The target is a ParB/Sulfiredoxin domain-containing protein from Streptomyces, with the sequence: MKTTLLNDKQIRPTEYTKWRHAHERFARRDKDRVTVDEYKAQLLKGRPVEPITLGIDDRYHDVYVADGHHRAIAHIELGAPEFSFIWYWIRSFGVHMERDPFPYHLLSL

The starting design is a 63-residue minibinder: GLHLDFDPRSEVIEDDDIERLLRDLLIKHGLDVNDPAIRKIGKLVVKGVIAIQRREAEIADAQ

In silico complex, binder last:
């Protein structure tokens, strides 16, 4: 998945209203800053990080980061071209990680 | 549908609030709050409902 899709219009945060709020918090709080910097170091070494978990709401064609906000910020700060992900339908209780093609047109809204 | 007790306009939802929302969800549905597998799924449900409620608040504010 292209890292440039991590923005408030295409792939949005959940624990934060806007990506700017995550950026500002992770810049100010030492623990969050250390966590982001550790992920950046792993990425620079070519070591795998856990895939970012995306939640999909097909009612509005919305895509959210359900887990991985620090990893997302690490990718953005490094200018990494792509990130690894897994995904689930937000309204699907029982969490079936879908292997079907993710609808590309949802990302271009 | 599911409804979580949080401010959908808040800039940040703290880890303690995520934990409270998770426990409330699991208790309401009679699920074991200490089972790691149940907690993992429950966290994804909580995150999904947060996303839904934030989006619904945005739509309401635009009207």
């Amino acid at each position: 998945m292209k890292t440039t899709l991590l923005n408030d219009k295409q792939i949005r945060p959940t624990e934060y209203t806007k990506w700017r709020h995550a950026h500002e918090r992770f810049a100010r709080r030492d623990k969050d800053r250390v966590t982001v910097d550790e992920y950046k170091a792993q990425l620079l070494k070519g070591r795998p990080v856990e895939p970012i978990t995306l939640g999909i709401d097909d009612r509005y064609h919305d895509v959210y980061v359900a887990d991985g906000h620090h990893r997302a910020i690490a990718h953005i700060e490094l200018g990494a071209p792509e990130f690894s992900f897994i995904w689930y339908w937000i309204r699907s209780f029982g969490v079936h990680m879908e292997r079907d093609p993710f609808p590309y047109h949802l990302l271009s809204l | 549908g599911l409804h979580l007790d949080f401010d959908p306009r808040s800039e940040v939802i703290e880890d303690d609030d995520i934990e409270r929302l998770l426990r409330d969800l699991l208790i309401k549905h009679g699920l074991d709050v200490n089972d790691p597998a149940i907690r993992k799924i429950g966290k994804l449900v909580v995150k999904g409902v947060i996303a839904i409620q934030r989006r619904e608040a945005e739509i309401a504010d635009a009207q």

The binder meets the site with a loop and its second helix. The loop, around positions 10 to 14, makes backbone hydrogen bonds with target Glu15 and Thr17 and reaches target His21 and Arg25. The helix runs from the target's Tyr88, Phe93 and Val95, past Ala66 and Tyr64, to a charged region around target Arg12, Arg59 and Asp62. All structures and binding outcomes here are computational predictions, and none has been measured.

The first mutant combines V45I and K47M. Binder Val45 rests against target Phe93, while Lys47 forms a salt bridge with target Glu15 and both touches Ala66 and hydrogen bonds to its backbone. The pair ranks higher and becomes the incumbent. Ile45 now meets target Val95, Met47 keeps a nonpolar contact with Ala66, and binder Ile18 settles against Glu15. Hydrophobic packing may be worth more here than the lysine's polar bonds, though neither substitution can be credited separately.

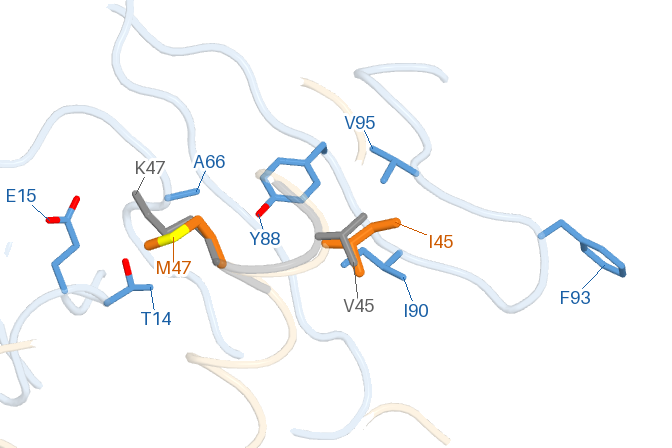
V45I and K47M near target Glu15, Ala66, Phe93 and Val95, with old side chains gray, new ones orange and target residues blue. Here and below, any dashes link polar atoms that lie close in one sampled model; the discussion ignores those that don't recur across predictions.

Next come S10N and R55S. Binder Ser10 hydrogen bonds through its backbone to target Thr17, and Arg55 lies against target Tyr60, pairing with Asp62 close to the like-charged Arg12. The ranking is essentially unchanged, so the incumbent stays. Asn10 keeps the backbone bond, and Ser55 hydrogen bonds to both Arg12 and Asp62. Losing a salt bridge may be offset by relieving repulsion.

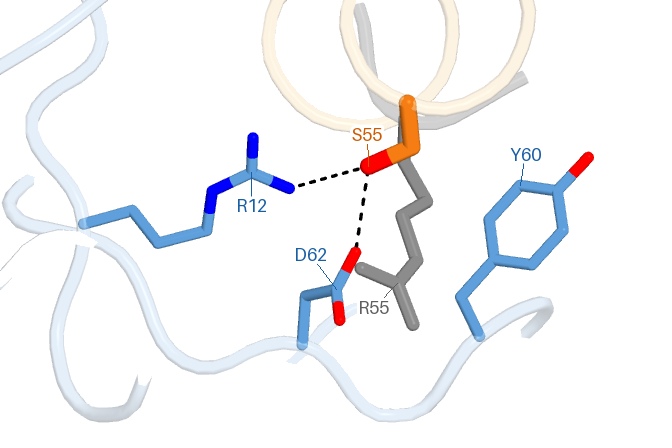
R55S with target Arg12, Tyr60 and Asp62.

I52T changes a binder residue that only grazes target Asp57 and Arg59. The mutant is level with the incumbent and is not kept. Thr52 hydrogen bonds to both, while binder Glu56 trades its salt bridge with Arg59 for a hydrogen bond to target Tyr60. These gains and losses plausibly cancel.

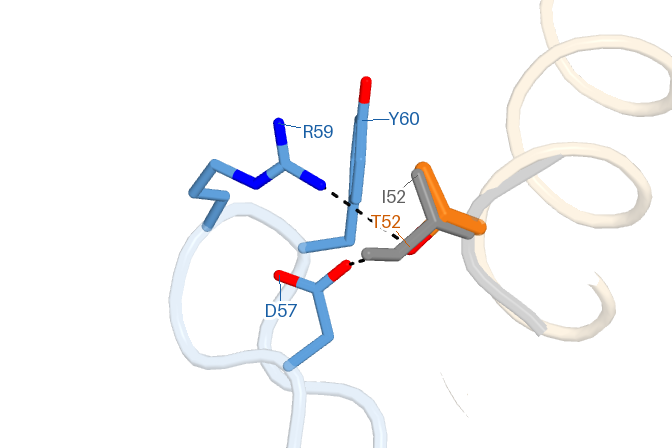
I52T with target Asp57, Arg59 and Tyr60.

L44V is paired with R54L. Binder Leu44 nestles against target Tyr88 and Val95, its backbone bonded to Tyr88, and Arg54 hydrogen bonds to target Thr17 and the Thr14 backbone. Predicted affinity decreases sharply. Val44 holds Tyr88, but both it and binder Ile45 lose Val95, and Leu54 finds no lasting partner. Either the thinner packing or the missing hydrogen bonds could be responsible.

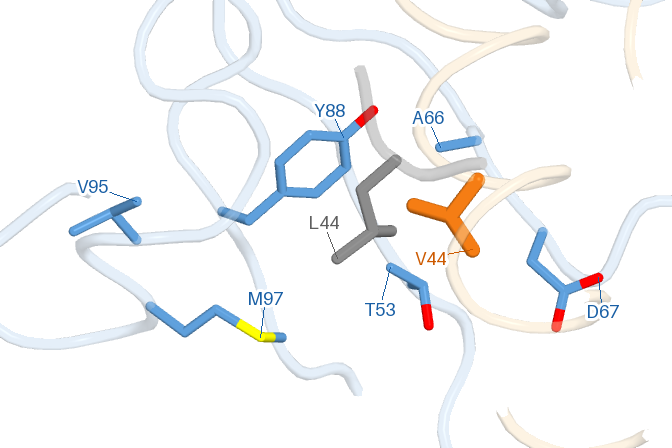
L44V with target Ala66, Tyr88, Val95 and Met97.

I52R returns to the isoleucine at the fringe of target Asp57 and Arg59. This mutant comes out ahead in the prediction and is the new incumbent, carrying V45I and K47M with it. Arg52 forms salt bridges with target Asp57 and Asp58 and lies against Tyr60, which binder Glu56 now also engages. A long cation probably suits the acidic pair well enough to outweigh the nearby target Arg59.

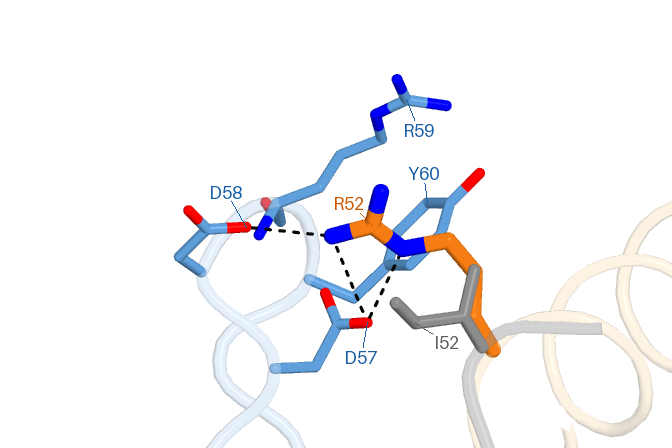
I52R with target Asp57, Asp58, Arg59 and Tyr60.

E14Q and I18A alter the binder's salt bridge from Glu14 to target Arg25 and the contact of Ile18 with target Glu15. The mutant is far inferior by the score. Gln14 still hydrogen bonds to Arg25, but Ala18 falls short of the target. Lost charge, lost bulk or both could explain the drop.

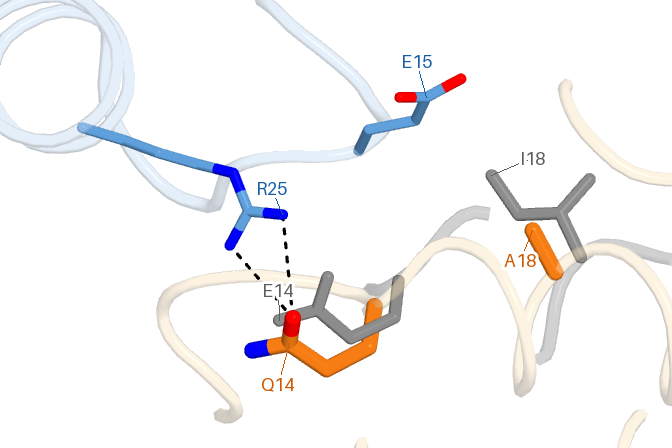
E14Q and I18A with target Glu15 and Arg25.

E14P replaces the same partner of target Arg25, this time alone. The prediction hardly moves, and the incumbent stands. Pro14 makes no persistent contact, and binder Ile18 also leaves target Glu15. The salt bridge thus appears dispensable, at least with a proline, which may compensate by stiffening the loop.

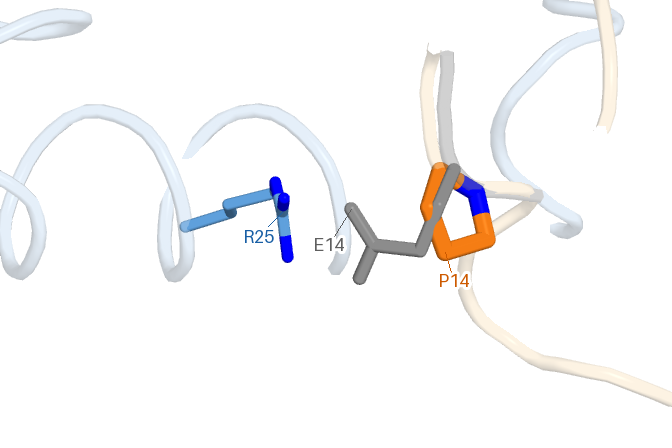
E14P with target Arg25.

In I50R with E58G, binder Ile50 starts against target Thr14 and Glu58 in a salt bridge with target Arg12. The mutant ranks much lower. It cannot be placed reliably on the target, so no new contacts can be read. A charge at a packing position and a helix-weakening glycine are both plausible causes.

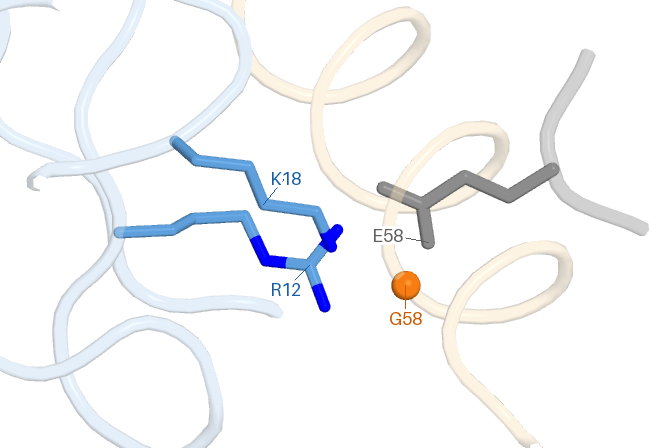
E58G, laid onto the earlier design's pose, with target Arg12 and Lys18.

R55K shortens the binder cation that touches target Tyr60 and Asp62 beside Arg12. The score shows no real difference, and Arg55 stays. Lys55 keeps Tyr60 but loses Asp62. Binder Glu58 also loses its salt bridge to Arg12, which gains a hydrogen bond to the backbone of binder Ala51. Neither salt bridge seems essential.

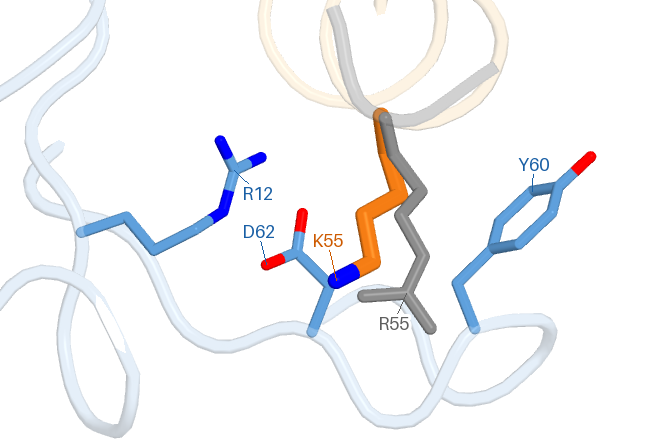
R55K with target Arg12, Tyr60 and Asp62.

E56D trims a binder glutamate that pairs with target Arg59 and both touches and hydrogen bonds to Tyr60. The mutant ties with the incumbent, which remains. Asp56 keeps Tyr60 but no longer reaches Arg59, suggesting that this salt bridge adds little.

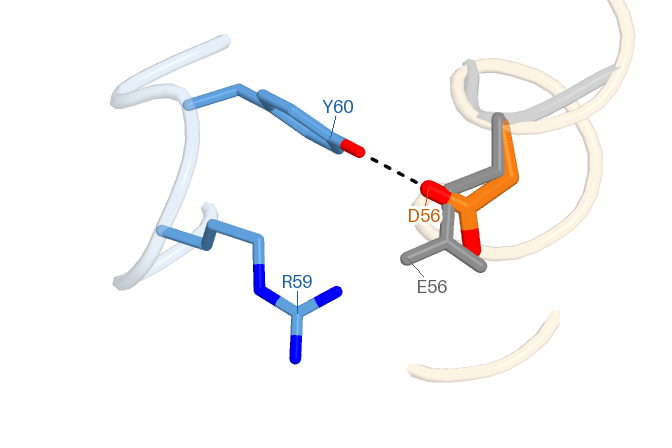
E56D with target Arg59 and Tyr60.

R54P and E58V replace the binder residues bonded to target Thr14 and Thr17 and to target Arg12, respectively. The modelled interface deteriorates greatly. Neither new residue holds a contact, and binder Arg55 comes away from target Tyr60. Proline probably distorts the helix as well as removing the arginine's hydrogen bonds, although Val58 may share the blame.

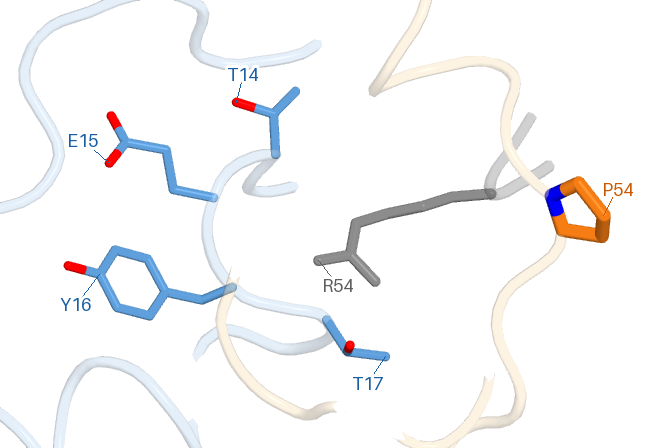
R54P with target Thr14, Glu15, Tyr16 and Thr17.

E14F puts an aromatic ring in place of the binder glutamate paired with target Arg25. It comes out far behind in the prediction. Phe14 lies against Arg25, and binder Val12 loses its own contact with that arginine. Since proline gives up the salt bridge without penalty, the likelier problem is a bulky ring disturbing the loop's fit.

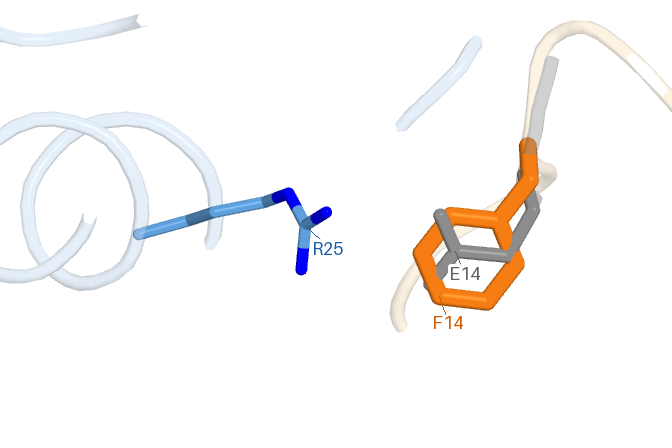
E14F with target Arg25.

G48W comes with R52H. Binder Gly48 only brushes target Tyr64, Tyr88 and Ile90, while Arg52 bridges to target Asp57 and Asp58. Predicted affinity holds steady, and the pair is not adopted. Trp48 fills space against target Asp57, Tyr64 and Ile90, His52 touches Arg59 and Tyr60, and both hydrogen bond to Asp57. The added packing may repay the lost salt bridges, but neither substitution is tested alone.

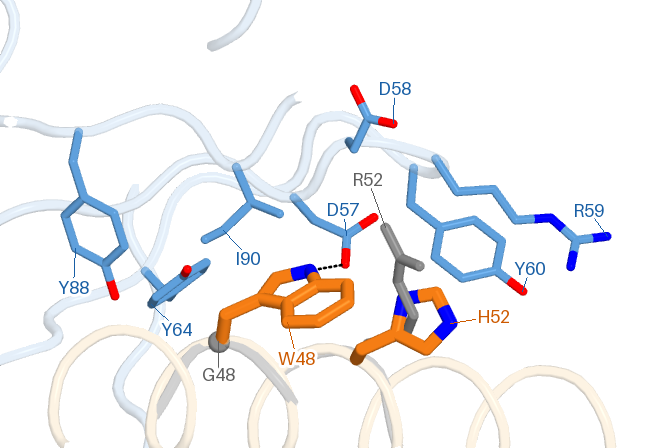
G48W and R52H with target Asp57, Asp58, Arg59, Tyr60, Tyr64 and Ile90.

E11K and I13R change binder loop residues that pair backbone to backbone with target Thr17 and Glu15, with Glu11 also touching target His21. The mutant ranks far lower. Both backbone pairings disappear, and binder Val12 loses target Tyr16 and Arg25. Lys11 keeps His21, while Arg13 bonds to Tyr16 but sits near Arg25. The added positive charge may push the loop out of alignment.

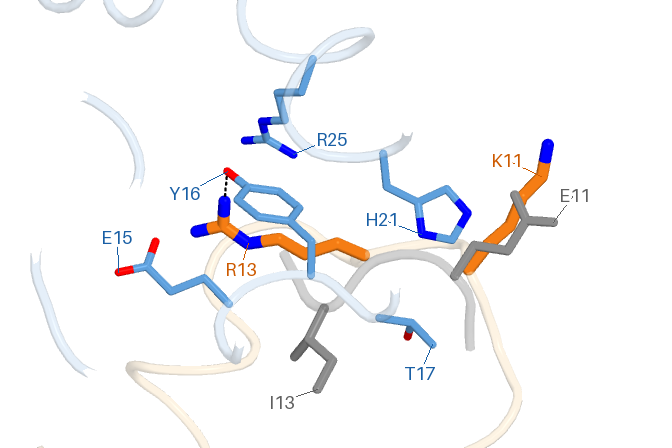
E11K and I13R, with the old binder laid onto the new pose, near target Glu15, Tyr16, Thr17, His21 and Arg25.

L44A is combined with R55K, changing the binder's contacts with target Tyr88 and Val95 and with target Tyr60 and Asp62, respectively. The result is inferior by the score. Ala44 still meets Tyr88 and Val95, but binder Ile41 loses Val95, and Lys55 again gives up Asp62. Because R55K alone is neutral, the smaller side chain at 44 is the likely cause.

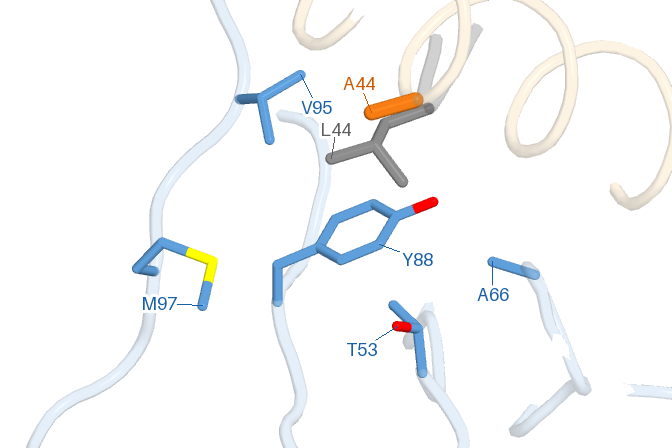
L44A with target Ala66, Tyr88, Val95 and Met97.

L44M offers a longer, flexible side chain where binder Leu44 meets target Tyr88 and Val95. Predicted affinity decreases. Met44 keeps Tyr88 but misses Val95, and farther along the helix the salt bridges to target Asp62 and Arg59 lapse. Leucine's branched shape seems to matter beyond its hydrophobicity, perhaps by seating the helix.

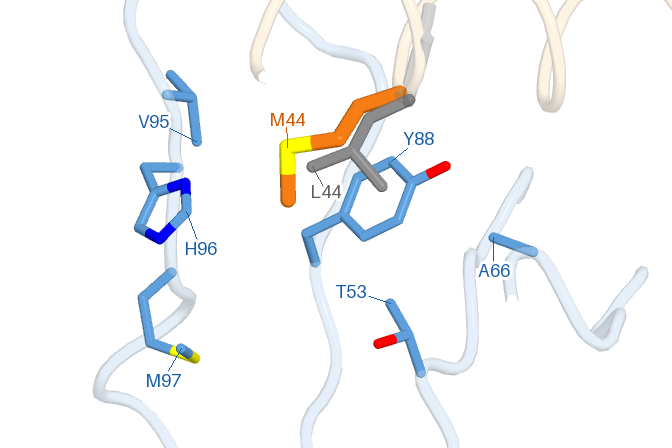
L44M with target Tyr88, Val95, His96 and Met97.

I50M and R54S alter binder residues that both meet target Thr14, with Arg54 also bonded to Thr17. The mutant falls far behind in the prediction. Its position on the target is too uncertain to assign contacts. Serine is probably too short to replace the arginine's bonds, but Met50 cannot be ruled out.

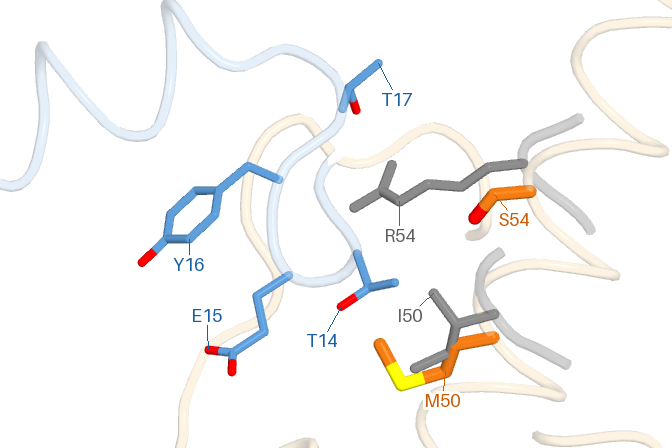
I50M and R54S with target Thr14, Glu15, Tyr16 and Thr17.

I18V and R55Q change binder Ile18, which leans on target Glu15, and Arg55, which meets target Tyr60 and Asp62. The modelled interface deteriorates. Val18 scarcely reaches Glu15, Gln55 keeps only Tyr60, and binder Glu56 loses its bridge to target Arg59. Each of these losses is tolerated in another mutant, so the contacts do not settle the cause.

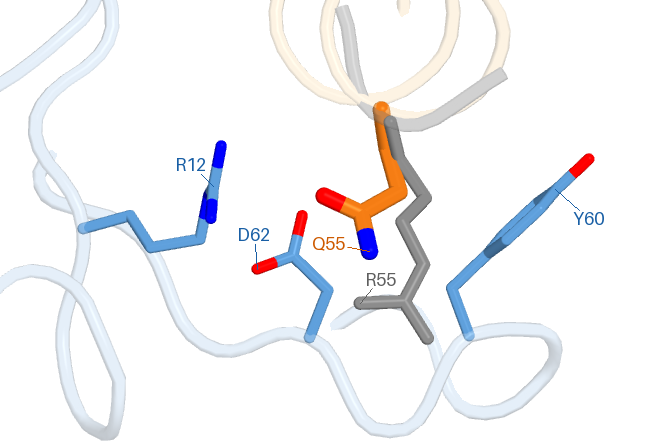
R55Q with target Arg12, Tyr60 and Asp62.

The best design overall carries V45I, K47M and I52R. It ranks far higher than the start, and its interface is predicted with confidence. Its sequence is: GLHLDFDPRSEVIEDDDIERLLRDLLIKHGLDVNDPAIRKIGKLIVMGVIARQRREAEIADAQ

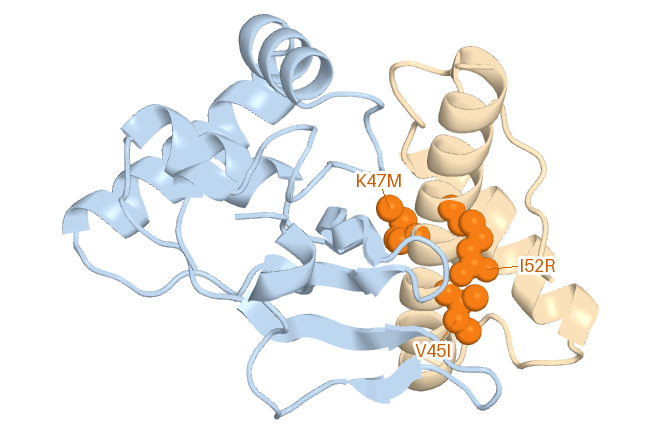
The final complex, with the target pale blue, the binder pale orange and side chains that differ from the start as orange spheres.

The predictions favor a binder helix that is hydrophobic where it crosses target Tyr88, Val95 and Ala66. Leucine is preferred at binder position 44, with Ile45 and Met47 supported as a pair. Farther along, they favor arginine at 52, facing target Asp57 and Asp58. They also favor keeping Arg54 for its hydrogen bonds to target Thr14 and Thr17, along with Ile50 and Glu58. Every mutant that changes one of those three does much worse, although always with a second substitution present.

In the binder loop, the predictions favor preserving the backbone pairing of positions 11 and 13 with target Thr17 and Glu15, and the contact of Val12 with target Tyr16 and Arg25. Ile18 is best retained, on evidence from paired substitutions only. Binder positions 55 and 56 are more forgiving, accepting serine or lysine and aspartate respectively, all of which keep contact with target Tyr60. The changes to avoid, as modelled, are a smaller or unbranched side chain at 44, a bulky aromatic at 14, positive charges at 11 and 13 together, and probably proline or glycine in the helix at 54 and 58.